The surface this nanobody covers on small ribosomal subunit protein uS17 is formed mainly by strands, with a helix and loop near the N-terminus alongside. Hydrophobic side chains lie there among lysines, arginines and glutamates.

Target: MNKNEKMVRSLMGTVVSNKMNDTVVVRVERRVKHPKYGKFIKRSTKIHAHDKGNEGQIGDIVTIRECRPISKTKSWTLVKINERAEKVE

Starting nanobody: EVQLVESGGGVVQPGGSLRLSCAASGFTYSIVTNYWYRQAAGIERELIASITSSGTAYYVKSVKGRFTISRDNSENTMYLQMNSLRAEDTGLYYCADLTENPDLDYFLAHWGQGTLVTVSS

In silico complex, binder last:
Amino acid sequence: MNKNEKMVRSLMGTVVSNKMNDTVVVRVERRVKHPKYGKFIKRSTKIHAHDKGNEGQIGDIVTIRECRPISKTKSWTLVKINERAEKVE
Amino acid sequence: EVQLVESGGGVVQPGGSLRLSCAASGFTYSIVTNYWYRQAAGIERELIASITSSGTAYYVKSVKGRFTISRDNSENTMYLQMNSLRAEDTGLYYCADLTENPDLDYFLAHWGQGTLVTVSS
Repeated sequence: MNKNEKMVRSLMGTVVSNKMNDTVVVRVERRVKHPKYGKFIKRSTKIHAHDKGNEGQIGDIVTIRECRPISKTKSWTLVKINERAEKVE
Repeated sequence: EVQLVESGGGVVQPGGSLRLSCAASGFTYSIVTNYWYRQAAGIERELIASITSSGTAYYVKSVKGRFTISRDNSENTMYLQMNSLRAEDTGLYYCADLTENPDLDYFLAHWGQGTLVTVSS
């Protein structure tokens, strides 16, 4: 039976790497049920998102959106930077 | 069974305020980040705000400064306070709880039925 589940096409997460050309790695949390113990736990997933010009910086809070696969591991794109990481001076 | 129920939508004039609620059952909000989305007619659902397990809130630019997301863990309810409403805020508002996807190629969420917000000029 189809429940209240539906695909998610946009997510908000934290940039954790921008070392690759035109790519940021964004961390997203989700709730999962532990397959053995049955309780809900947190999992983090790292998503490779296209970021033309490497505009995302580590610590930025960004919106990413599903897109047609650009590469094996890259089927998301950065669409907005919602908050910049604070500069440490 | 996980369920999300949105409420609090209505008809308001531009500049008005509404407070939306998302009551959850079957899980506890304090575990992970949760989200508000909205959907205008003919457009895909748009992510507008998130609140982390620690209570830190993030917003997209179009609502930042006008909307406030919050959570009451004792009532297991997430809220969206919407101020200074504009016509472009009209739409169906959903809360979402990201869940397990065995394929890991895309994400699924539990969604409510949505609550309608109409801002008429």

Every structure and outcome here is computed, and none rests on a binding measurement. Numbering is sequential along each chain, with no antibody scheme. Each variant is built on the running best, initially the starting nanobody, and compared with it.

Q: The binder's Ala57, in CDR2, has no lasting contact with the target. What does A57D do?

A: Predicted binding is about the same, so the running best stands. Aspartate finds no steady partner either, which probably explains the indifference.

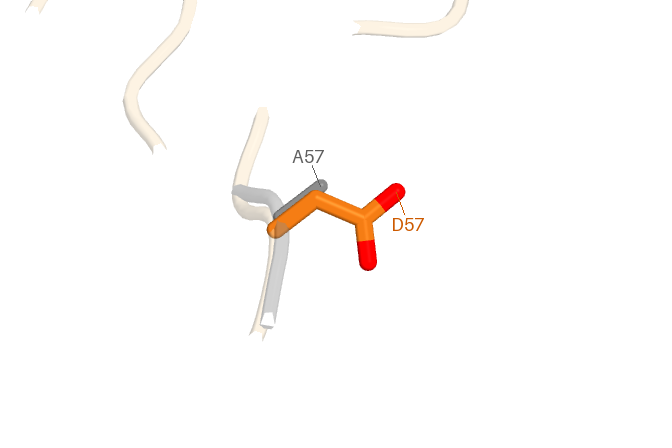
A57D, with the old side chain gray and the new one orange; target residues, blue in close-ups, are too distant to be drawn here. Each close-up shows one of several predicted models, with close polar atoms joined by dashes; the text counts only contacts that most of the models share.

Q: In CDR1, Ile31 rests against the target's Phe40 and Lys42. How does I31F fare?

A: It is predicted to bind worse, and isoleucine stays. The ring keeps both neighbors and adds target Ile41, so the contacts do not explain the loss.

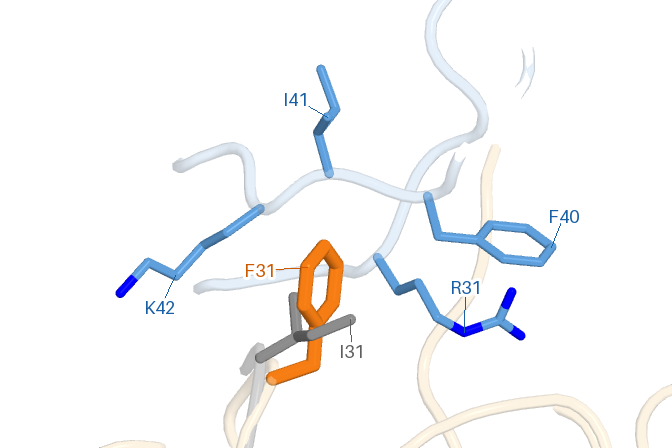
I31F beside target Arg31, Phe40, Ile41 and Lys42.

Q: His110, in CDR3, touches target Glu5 and hydrogen-bonds to target Arg31. What follows from H110D?

A: The substitution is predicted to boost binding and is carried forward. Aspartate forms salt bridges with target Lys6 and Arg31, suggesting that negative charge suits this basic patch.

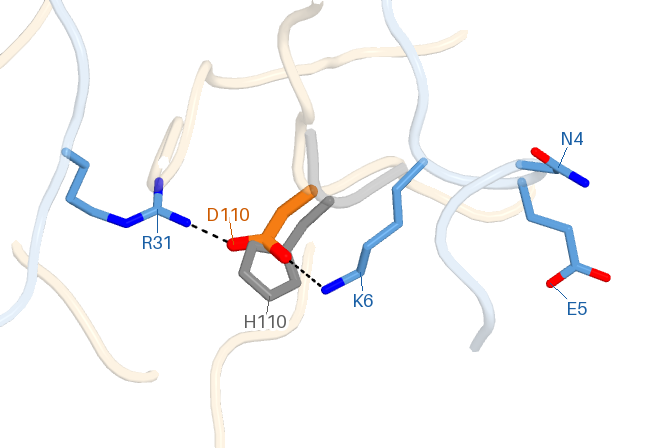
H110D with target Asn4, Glu5, Lys6 and Arg31.

Q: Also in CDR3, Thr99 grazes target Arg30 and Arg31, Asn101 lies against Arg30, and Leu104 brushes target Thr45. What about T99E/N101T/L104P?

A: This variant is expected to help and becomes the running best. Glu99 pairs with target Lys6, Thr101 hydrogen-bonds to Arg30, and Pro104 skims that arginine. The new polar contacts may outweigh binder Asp110's lost bridge to Arg31, but no single substitution can take the credit.

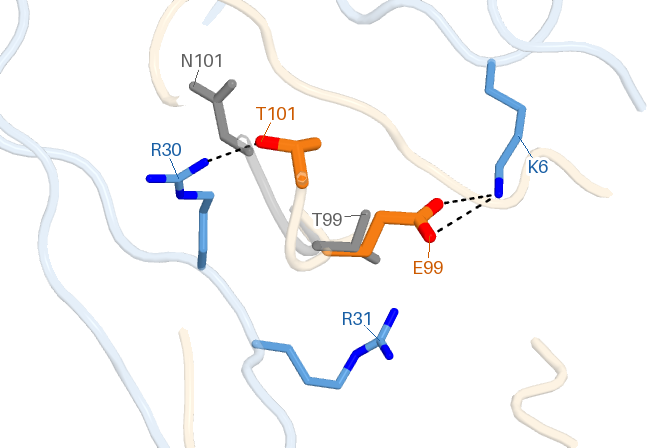
T99E/N101T with target Lys6, Arg30 and Arg31.

Q: Leu108 of CDR3 sits against target Lys6 and Met7. What happens with L108V?

A: It is predicted to diminish binding and is dropped. The shorter valine no longer reaches Met7, and the Glu99 bridge to Lys6 and Thr101 bond to Arg30 disappear. Leucine may help hold the binder's loop in position.

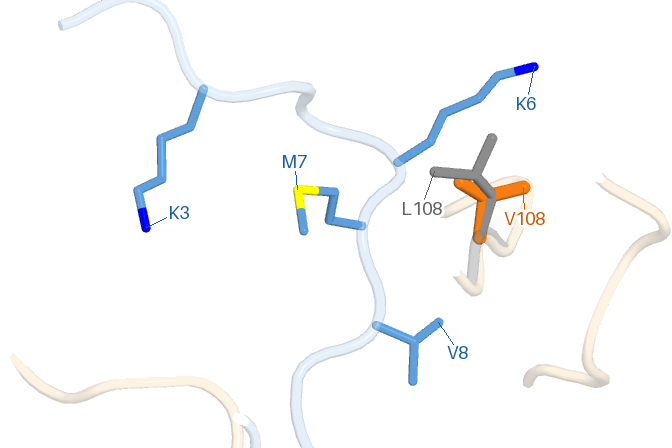
L108V near target Lys3, Lys6, Met7 and Val8.

Q: Phe27 in CDR1 contacts target Arg31 and Phe40. In CDR3, Leu98 nestles among target Val8, Leu11, Val28, Glu29 and Arg30, while Leu108 meets Lys6 and Met7. How does F27L/L98Y/L108I compare?

A: It is predicted to bind far worse and is set aside. Leu27 hardly reaches the old partners, Tyr98 loses Glu29, and Ile108 keeps its neighbors. Binder Tyr35 also loses hold of target Met12. Poorer packing is a plausible cause, though the blame cannot be divided.

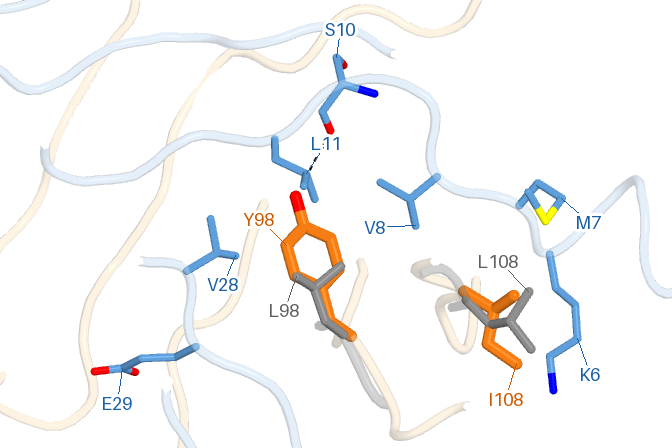
L98Y/L108I amid target Lys6, Met7, Val8, Leu11, Val28 and Glu29.

Q: The backbone of Ala109 in CDR3 hydrogen-bonds to that of target Lys6. What does A109E bring?

A: It is expected to hurt greatly, so alanine remains. The nanobody can no longer be placed reliably on the target, leaving no contacts to interpret. Perhaps such a close backbone approach leaves little room for a larger side chain.

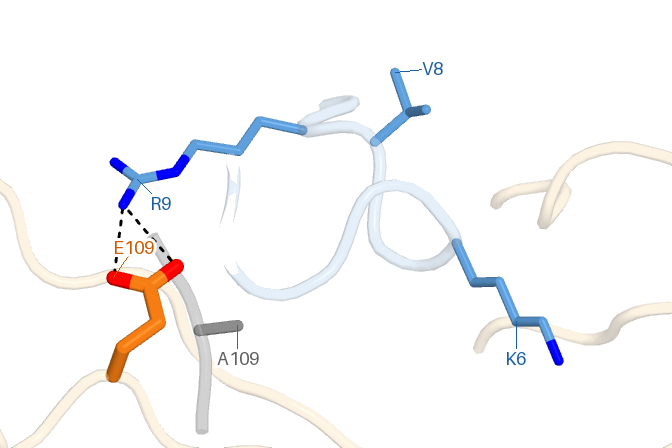
A109E with target Lys6, Val8 and Arg9.

Q: In CDR3, Asp97 bridges to target Arg31 and Glu99 to target Lys6, while Phe107 lies among target Val8, Leu11, Val28, Arg30, Thr45, Ile47 and Trp76. Where does D97T/E99S/F107L lead?

A: The variant is predicted to bind worse and is not kept. Both salt bridges go, though Thr97 hydrogen-bonds to Arg31. Leu107 reaches only Val8, Ile47 and Trp76. Lost charge pairing and a less well filled hydrophobic patch could both contribute.

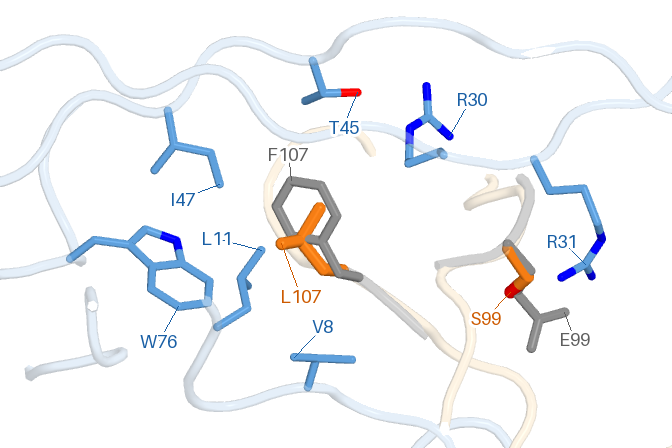
E99S/F107L with target Val8, Leu11, Arg30, Arg31, Ile47 and Trp76.

Q: What if E99Y alone replaces the binder glutamate that pairs with target Lys6?

A: This is predicted to diminish binding, and Glu99 is retained. Tyrosine leans on target Arg31, which trades its salt bridge with binder Asp97 for one with Asp110. A neutral ring seems a poor exchange for the charge.

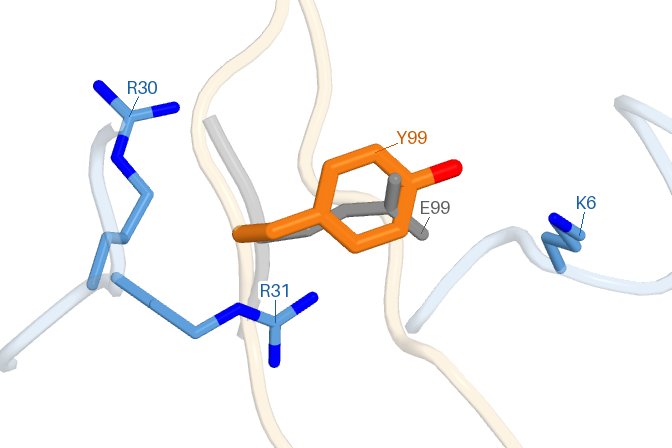
E99Y beside target Lys6, Arg30 and Arg31.

Q: Binder Phe107 covers the hydrophobic patch and Leu108 touches target Lys6 and Met7, while the backbones of Phe107 and Ala109 bond to target Val8 and Lys6. What is the effect of F107L/L108I/A109I?

A: The combination is predicted to bind far worse, leaving the running best unchanged. Leu107 and Ile108 make only glancing contacts, Ile109 makes none that persist, and those backbone bonds vanish. Together the substitutions appear to unseat this stretch of CDR3.

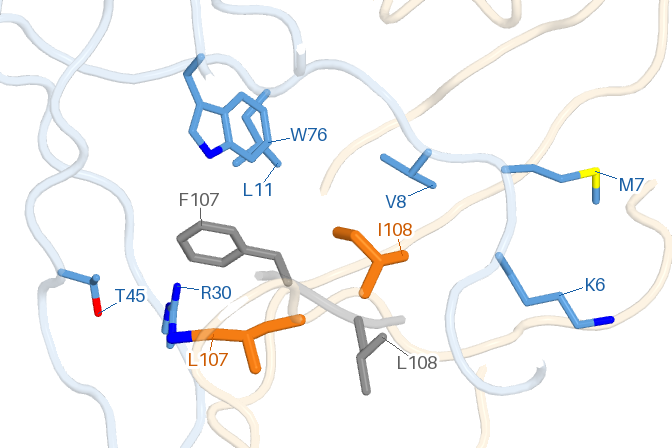
F107L/L108I among target Lys6, Met7, Val8, Leu11, Arg30 and Trp76.

Q: Tyr29 in CDR1 has no steady target partner, and Asp105 in CDR3 just brushes target Trp76. How does Y29L/D105L do?

A: It is predicted to boost binding and becomes the running best. Leu29 remains out of contact, while Leu105 skims target Lys72, Thr73, Ser75 and Trp76. Elsewhere, binder Leu47, Ser50 and Lys61 settle against target Ser10, Met12 and Lys80, respectively. A shift in seating may be responsible, since the direct contacts explain little.

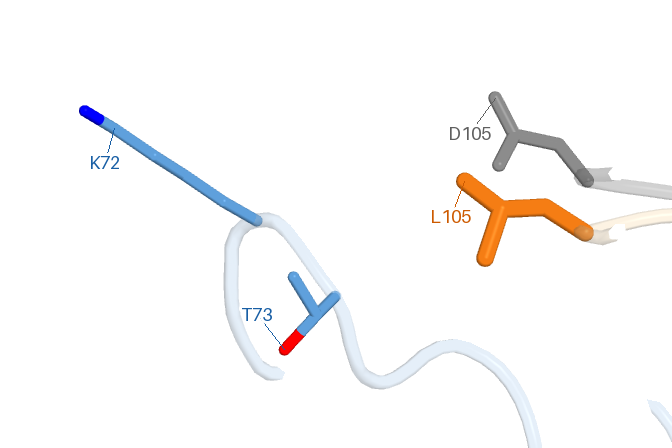
D105L near target Lys72 and Thr73.

Q: Binder Leu98 sits in the cluster around target Val8, Leu11 and Val28, and Tyr106 of CDR3 touches target Lys3 and Met7. What comes of L98Q/Y106V?

A: The pair is expected to hurt and is left behind. Gln98 keeps the backbone bond to target Arg31 but loses Val28 and Glu29. Val106 loses Lys3 while gaining a backbone hydrogen bond to target Arg30. A polar amide in hydrophobic surroundings, the missing ring, or both may be the cost.

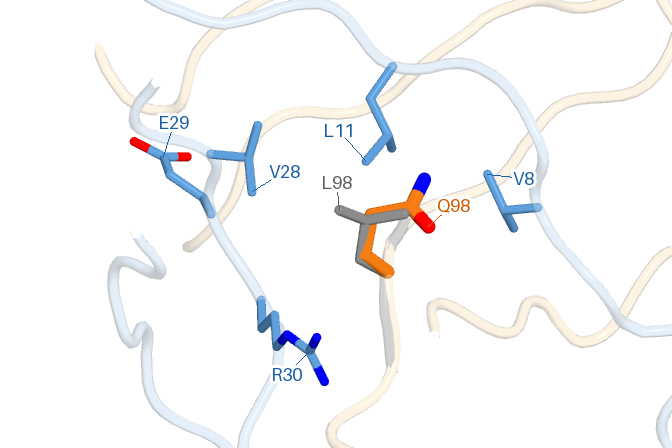
L98Q with target Val8, Leu11, Val28, Glu29 and Arg30.

Q: In CDR3, Glu99 pairs with target Lys6, and Glu100 touches target Val32 and shares a backbone bond with Arg31. What about E99S/E100W?

A: Worse binding is predicted, so both glutamates stay. Trp100 preserves the contacts at its position, whereas Ser99 gives up the salt bridge. That loss is the likelier cause, although this variant does not isolate it.

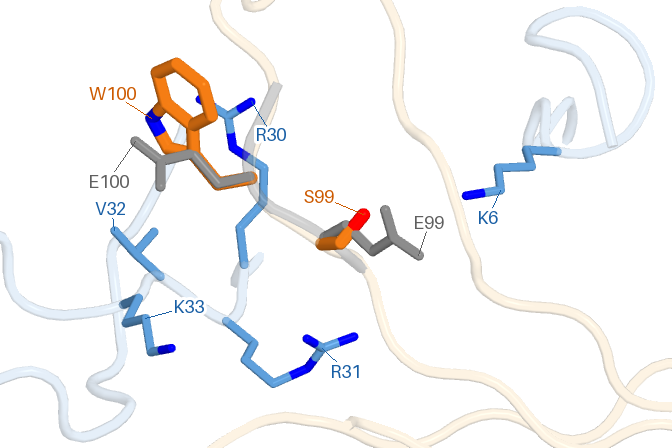
E99S/E100W with target Lys6, Arg30, Arg31, Val32 and Lys33.

Q: Binder Asp110 now bridges to target Lys6. What does D110E change?

A: Predicted binding is essentially level, and aspartate is kept. Glutamate makes the same bridge, so charge appears to matter more than length here.

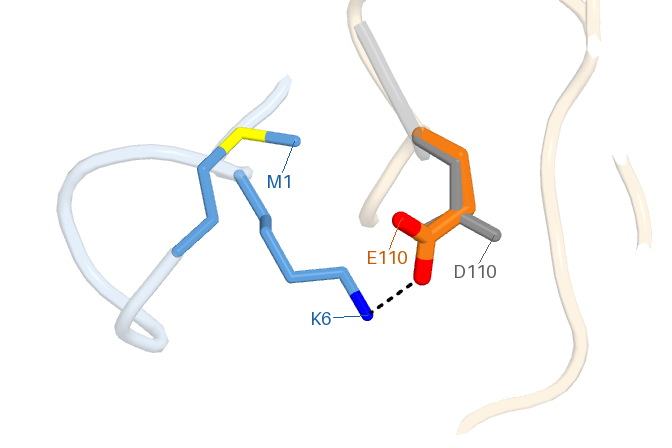
D110E beside target Met1 and Lys6.

Q: Tyr58 in CDR2 lies across target Met12, Ile61 and Glu83. How does Y58E turn out?

A: It is predicted to diminish binding sharply and is discarded. No dependable arrangement of the complex emerges. Plausibly, glutamate both uncovers a hydrophobic surface and repels Glu83.

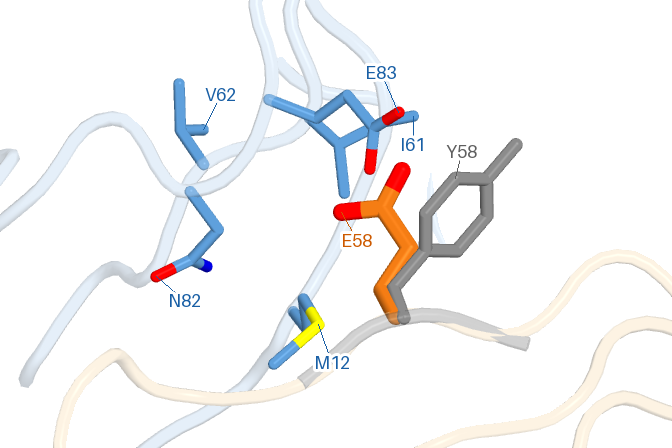
Y58E laid onto the earlier design's pose, with target Met12, Ile61, Val62, Asn82 and Glu83.

Q: Binder Glu99 and Ala109 both engage target Lys6, by salt bridge and backbone bond respectively. What happens with E99S/A109E?

A: This variant is expected to hurt badly and is not adopted. Ser99 rests on target Arg31, and Glu109 has no stable contact, so both links to Lys6 are gone. The earlier result for A109E alone suggests that it could account for much of the loss.

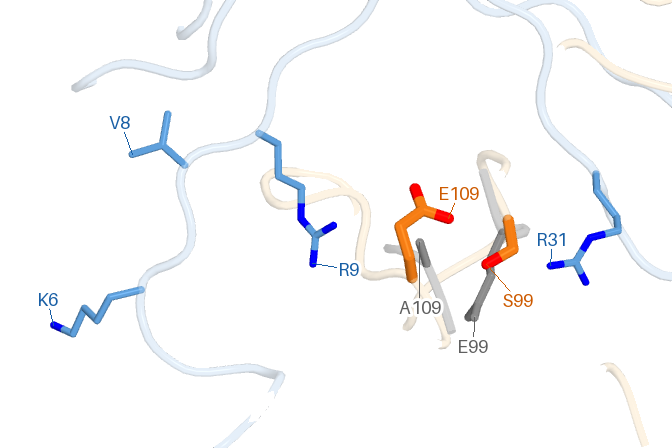
E99S/A109E with target Lys6, Val8, Arg9 and Arg31.

The overall best design carries Y29L/T99E/N101T/L104P/D105L/H110D. It is predicted to bind far better than the start, with a confidently modelled interface.

Final nanobody: EVQLVESGGGVVQPGGSLRLSCAASGFTLSIVTNYWYRQAAGIERELIASITSSGTAYYVKSVKGRFTISRDNSENTMYLQMNSLRAEDTGLYYCADLEETPDPLYFLADWGQGTLVTVSS

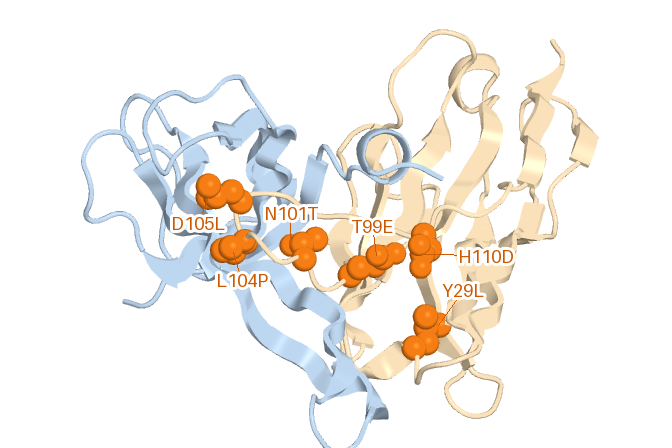
The final complex, with the target pale blue, the binder pale orange and side chains that differ from the start as orange spheres.

The predictions favor a binder whose CDR3 pairs backbone to backbone with the target: Leu98 and Glu100 with target Arg31, Phe107 with Val8, and Ala109 with Lys6. They favor a small alanine at 109 and leucine over valine at 108. Leu98 and Phe107 appear to suit the hydrophobic patch around target Val8, Leu11 and Val28, though their replacements come only in combinations.

Around that core, the predictions favor acids facing target Lys6 and Arg31: glutamate at binder position 99, either acid at 110, and probably aspartate at 97. Outside CDR3, they favor keeping the aromatic Tyr58, and isoleucine over phenylalanine at binder position 31. The changes to avoid are enlarging Ala109, removing the charge at 99, and putting an acid at 58, where the target offers hydrophobic side chains and a glutamate of its own.